# Reshaping a minibinder against phosphopantetheine adenylyltransferase

Let's begin with the surface our binder covers: a strand, the loop leading into it, and the face of a neighboring helix. It belongs to phosphopantetheine adenylyltransferase from Nitrosopumilus ureiphilus, an enzyme of coenzyme A biosynthesis. Every complex we look at is a computed model, and every binding outcome is a prediction drawn from those models, with nothing measured.

Here is the target: MSKFSLVAMGGTFDIIHKGHLTLLSNAFDISDKVIIGLTSDELAEKKGKLPLHKYEKRLENLTTILLKKYPSNSFQISKLNNDFGPAVLEKKVQALVVSDETSNQGNILNKLRAEKNLPPVQIITVPMFLAKDGKRISTTRIKNSEIDIEGNSLSIDK

And here is the starting minibinder, 65 residues long: EDLEYAYDFEEVDDASLFLYVNPDRKRYNPGVLFPDGDLYAFPPAKNPAEVPDALEELIRFARSR

The binder's fourth strand pairs with the target's strand, with Leu39 and Ala41 making backbone hydrogen bonds to target Ile77 and Phe75. Binder Leu39 also reaches the helix at Leu59 and Thr63, while binder Tyr20 and Asn29 rest against Leu67. Each step makes one or more swaps in the current lead, our best design up to that point.

## D36A, Y40Q and A41I

The variant with D36A, Y40Q and A41I is predicted to bind the target far worse than the starting design. It can no longer be placed reliably on the target.

Beforehand, binder Asp36 grazes target Lys79 from a loop, Tyr40 lies against Gln76 and hydrogen-bonds to it, and Ala41 nestles against Phe75. Isoleucine may crowd the paired strands, or glutamine may cover less than the aromatic ring does. With the swaps arriving together, we cannot tell.

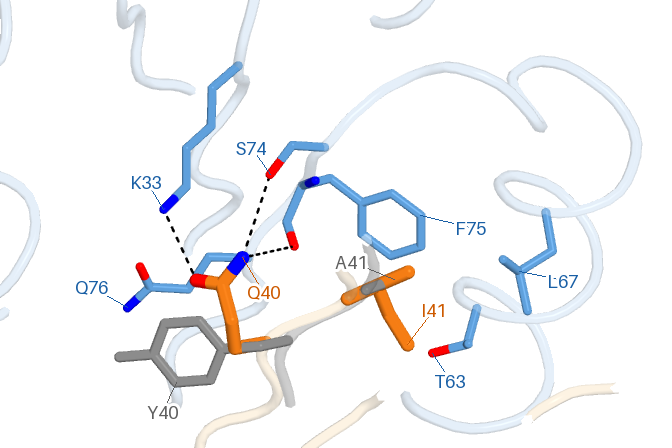
A41I and Y40Q near target Thr63, Leu67, Ser74, Phe75 and Gln76, with old side chains gray, new ones orange and target residues blue. Throughout, dashed lines are the polar contacts of just the one model drawn; only those that persist from model to model count as bonds in the text.

## K46Y

Following K46Y, the complex is predicted to be more stable. Lys46, in the loop after the binder's fourth strand, has no lasting contact with the target, whereas tyrosine hydrogen-bonds to target Ser72. A stiffer side chain with a hydroxyl at its tip plausibly suits this small polar partner. This variant becomes the current lead.

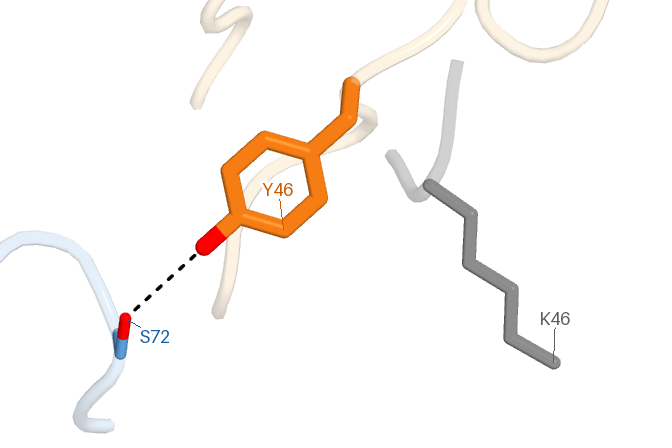
K46Y beside target Ser72.

## A15S

Versus the current lead, the A15S variant is expected to be the weaker binder. Position 15 lies in the binder's second strand, and neither alanine nor serine engages the target there. The contacts don't explain the drop, and we keep alanine.

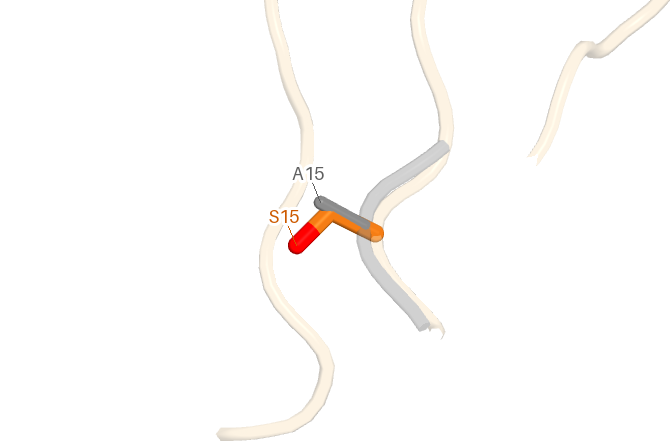
A15S, with no target residue near enough to draw.

## L3P, Y7F and D8E

The variant with L3P, Y7F and D8E is predicted to bind worse. Binder positions 3, in a loop, and 8, in the first strand, stay clear of the target before and after. Phe7 picks up a contact with target Leu67 that tyrosine lacked, and binder Tyr5 now meets Lys68.

So added contacts need not improve a design. Proline's constraint on the backbone could offset them, but that is a guess, and we keep none of these swaps.

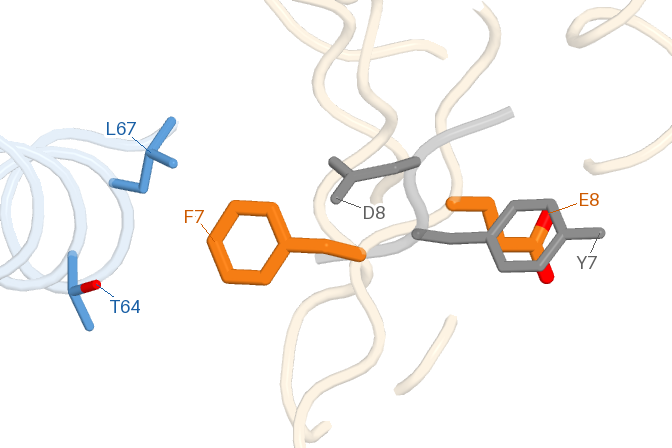
Y7F and D8E with target Thr64 and Leu67.

## F42G

Following F42G, the modelled complex is far less stable. Phe42, in the binder's pairing strand, only brushes target Asn73 and Ser74, as does glycine. But its neighbors suffer: binder Ala41 loses its hydrogen bond to Ser74, and Pro43 loses its contact there too.

Binder Pro44 gains a contact with Ser72, and Phe61 with Lys33 and Phe75, which suggests a rearrangement. Flexible glycine may loosen a strand that phenylalanine holds in shape.

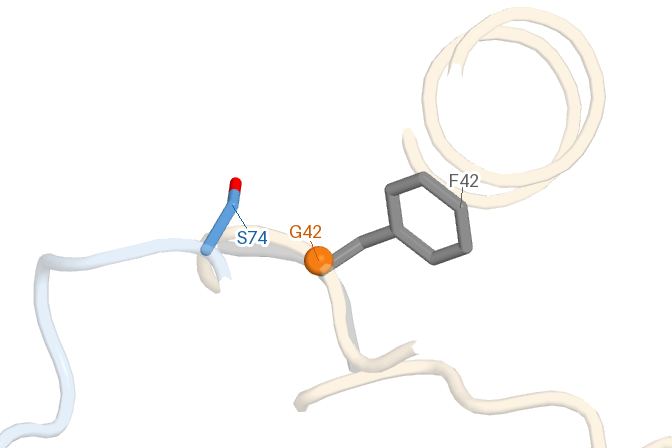
F42G beside target Ser74.

## D36Y

Versus the current lead, the D36Y variant is predicted to be much the weaker binder. Both side chains merely skim target Lys79, so the contacts offer little explanation. Aspartate may favor the turn into the binder's pairing strand, or its charge may complement the lysine from a distance.

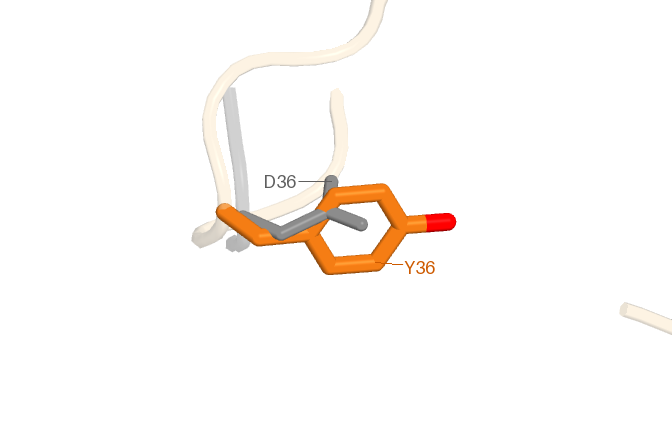
D36Y, with no target residue within drawing range.

## E4R, Y20I and N29D

The variant with E4R, Y20I and N29D is expected to bind far worse, and it finds no dependable position on the target. In the lead, binder Glu4 leans from a loop onto target Lys68. Tyr20 and Asn29, on the second and third strands, touch Leu67, and Asn29 also hydrogen-bonds to the backbone of Pro71.

Each swap is suspect: arginine brings positive charge toward a lysine, isoleucine has less reach than tyrosine, and aspartate lacks asparagine's hydrogen-bond donor. This step cannot separate them.

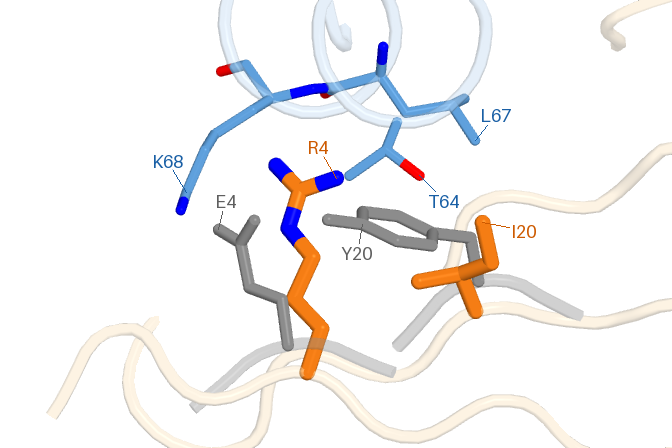
E4R and Y20I near target Thr64, Leu67 and Lys68, with the variant overlaid on the earlier design's pose.

## E4I, R27I and F34Y

Following E4I, R27I and F34Y, the predicted complex is more stable. Where binder Glu4 touches only target Lys68, isoleucine spans Thr64, Leu67 and Lys68. In the third strand, Ile27 meets Pro71 as arginine did, and position 34 stays off the target. Elsewhere, binder Tyr20 reaches Thr63, Pro44 meets Ser72, and Arg25 hydrogen-bonds to the backbone of Lys68.

A hydrophobic residue makes sense against a leucine, a threonine methyl and a lysine's carbon chain, but the credit belongs to the set. All three swaps go forward in the new lead.

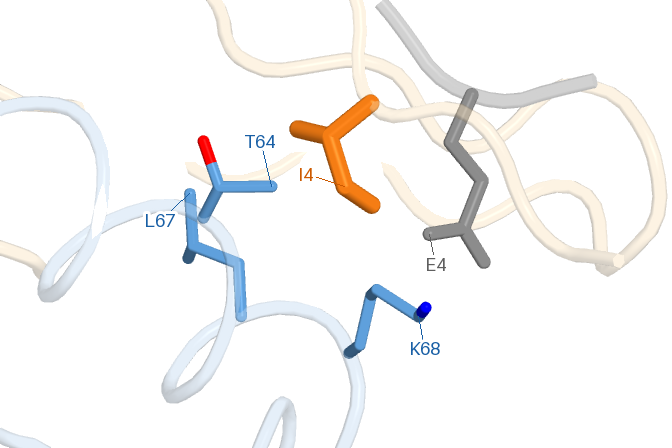
E4I against target Thr64, Leu67 and Lys68.

## I4G

Versus the current lead, the I4G variant is predicted to be by far the weaker binder. Glycine gives up isoleucine's hold on target Thr64, Leu67 and Lys68. Binder Tyr20, Arg25 and Pro44 also lose the contacts they just gained, and a new salt bridge from binder Asp24 to Lys68 does not compensate. Ile4 seems to help seat the wider interface.

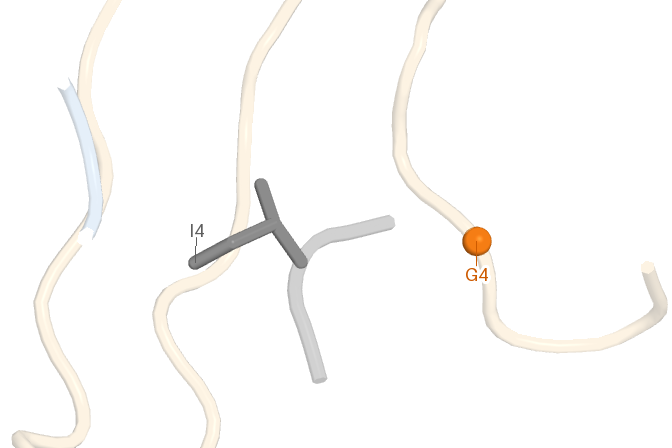
I4G, with the old binder overlaid on the new pose and no target residue near enough to draw.

## E10R

The E10R variant is predicted to bind far worse. Neither side chain at this position in the binder's first strand holds on to the target, yet binder Ile4 comes away from the helix. Reversing the charge may disturb the binder's own structure, though the contacts don't show how.

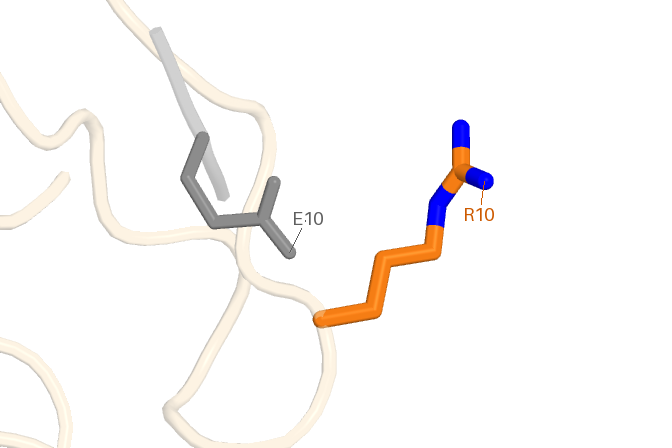
E10R, with the old binder superimposed on the new pose and no target residue in range.

## L33Y

Following L33Y, the computed complex is far less stable. Leu33, in the binder's third strand, just reaches target Leu59, and tyrosine makes fuller contact. Binder Asp2 also gains a salt bridge to Lys68.

Meanwhile, binder Ile4 loses Leu67 and Lys68, and Tyr20 loses Thr63. The larger ring may act as a wedge, improving one contact while prying others apart.

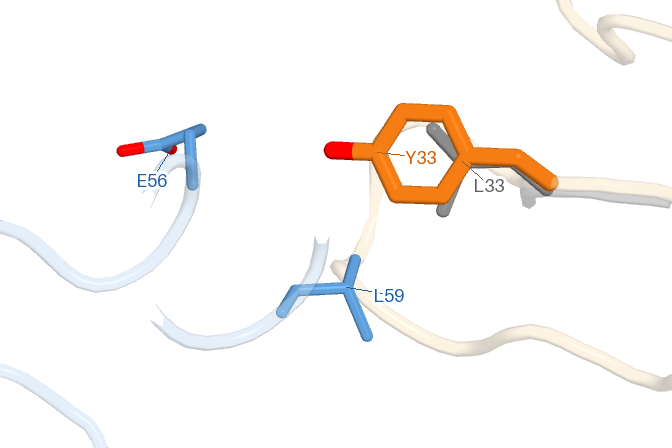
L33Y beside target Glu56 and Leu59.

## I4A

Versus the current lead, the I4A variant is expected to be a much weaker binder. Its placement on the target is uncertain. Alanine is less flexible than glycine and still fares badly, so the likely problem in both is lost bulk: a methyl group cannot span target Thr64, Leu67 and Lys68.

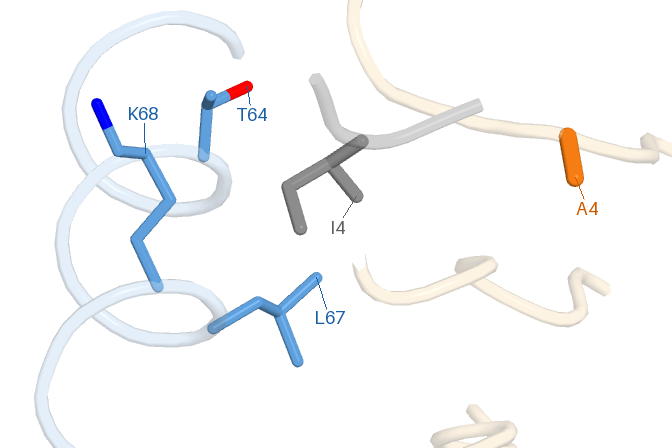
I4A near target Thr64, Leu67 and Lys68, with the variant set onto the earlier design's pose.

## Y40L, P44Y and Y46N

The variant with Y40L, P44Y and Y46N is predicted to bind far worse, with no trustworthy arrangement of the complex. Leucine cannot make binder Tyr40's side-chain hydrogen bond to target Gln76. Replacing Pro44 removes a rigid loop residue lying against Pro71 and Ser72, and asparagine may be too short to reach Ser72 as Tyr46 does. Any of these could contribute.

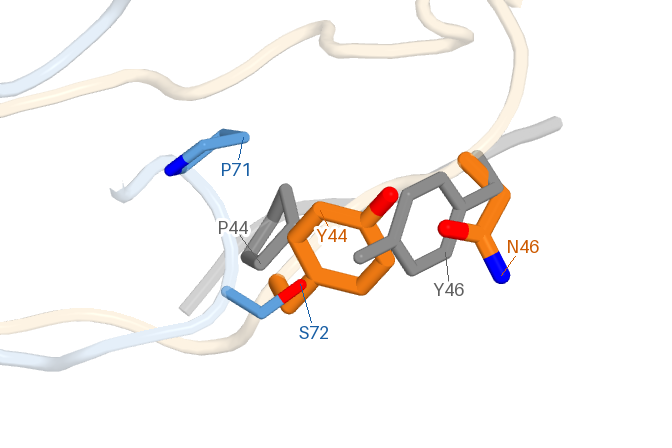
P44Y and Y46N near target Pro71 and Ser72, with the variant overlaid on the earlier design's pose.

## P43A

Following P43A, the complex is predicted to be much less stable. Binder Pro43 sits against target Ser74, while alanine only grazes Ser72, Asn73 and Ser74. Binder Ile4 loses its helix contacts as well. Proline may fix the chain's path out of the pairing strand, and with it the angle of the whole binder.

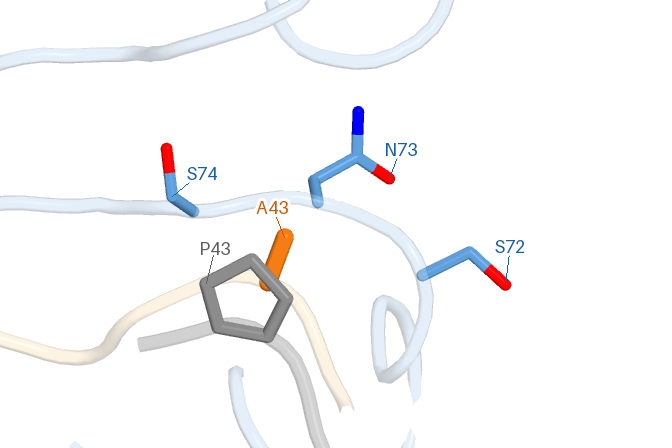
P43A alongside target Ser72, Asn73 and Ser74.

## I27L

Versus the current lead, the I27L variant is predicted to be the weaker binder. Both isomers contact target Pro71, but with leucine, binder Ile4 again leaves the helix. Isoleucine branches closer to the backbone, which tends to suit strands, so the difference may lie in how it supports the binder's sheet.

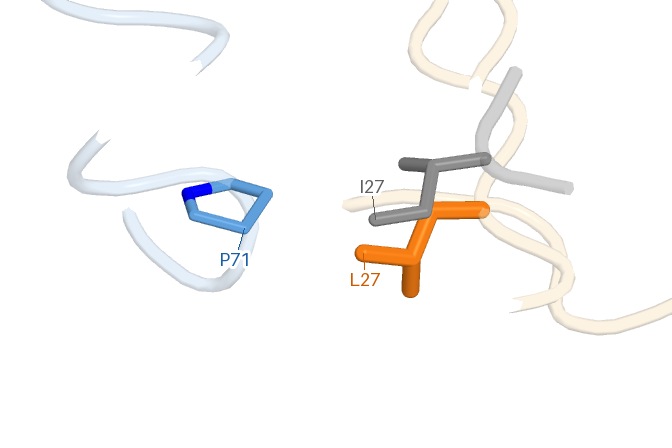
I27L against target Pro71.

## N29D

The N29D variant is expected to bind far worse, and its position on the target is unresolved. We saw this swap in company before, and here it is damaging alone. Binder Asn29 touches target Leu67 and hydrogen-bonds to the Pro71 backbone, where the available partner is a carbonyl oxygen. Aspartate has nearly the same shape but normally cannot donate that bond, and it would put a charge beside leucine.

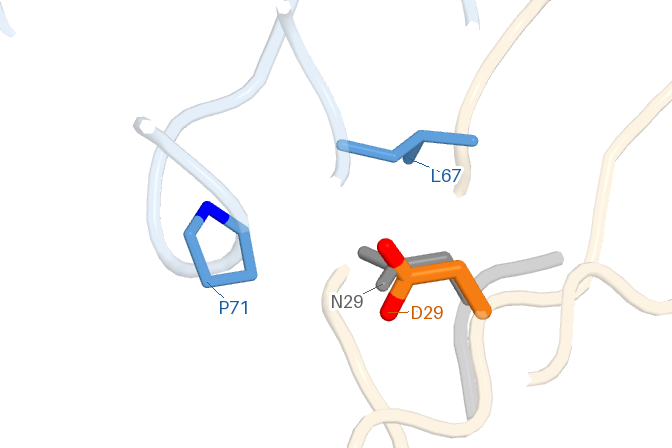
N29D near target Leu67 and Pro71, with the variant superimposed on the earlier design's pose.

## D2E

Following D2E, the modelled complex is more stable. Asp2, in the binder's opening loop, makes only glancing contact with target Lys68, whereas Glu2 hydrogen-bonds to it through the binder's backbone. The longer side chain may let the loop settle differently while keeping the same charge. We carry this swap forward.

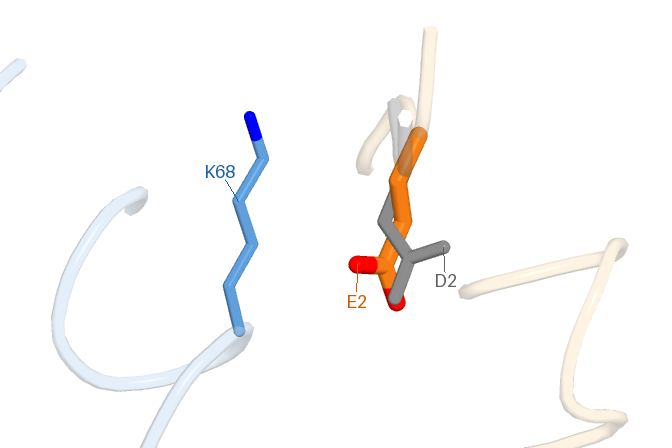
D2E beside target Lys68.

## What this target wants

Our best design combines D2E, E4I, R27I, F34Y and K46Y. It is predicted to bind far better than the start, with a confidently modelled interface.

Here is its sequence: EELIYAYDFEEVDDASLFLYVNPDRKIYNPGVLYPDGDLYAFPPAYNPAEVPDALEELIRFARSR

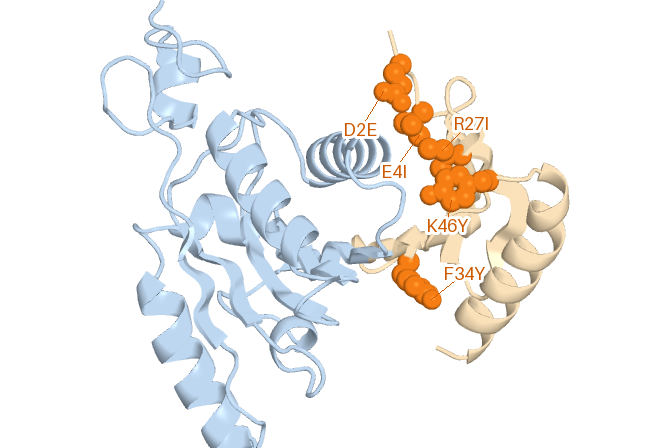
The whole final complex, with the target pale blue, the binder pale orange and side chains that differ from the start as orange spheres.

The predictions favor an intact pairing with the target's strand, carried by binder residues 37 to 41. The best design keeps hydrophobic Leu39 toward target Leu59 and Thr63, aromatic Tyr40 on Gln76, and small Ala41 against Phe75, although none of these was varied alone.

Against the helix, they favor a sizable hydrophobic residue at binder position 4, supported by Tyr20, with glutamate at position 2 near target Lys68. Around the target's Pro71 and Ser72, they favor isoleucine over leucine at binder position 27, a neutral hydrogen-bond donor at 29, and tyrosine at 46. Rigid Pro43 is preferred against target Ser74.

They argue against shrinking binder position 4, putting a negative charge at 29, tyrosine at 33 or 36, and glycine at 42. Even binder Glu10 and Ala15, away from the interface, fare better than the replacements tried. And they favor judging the interface as a whole, because a new contact can come at the expense of those already in place.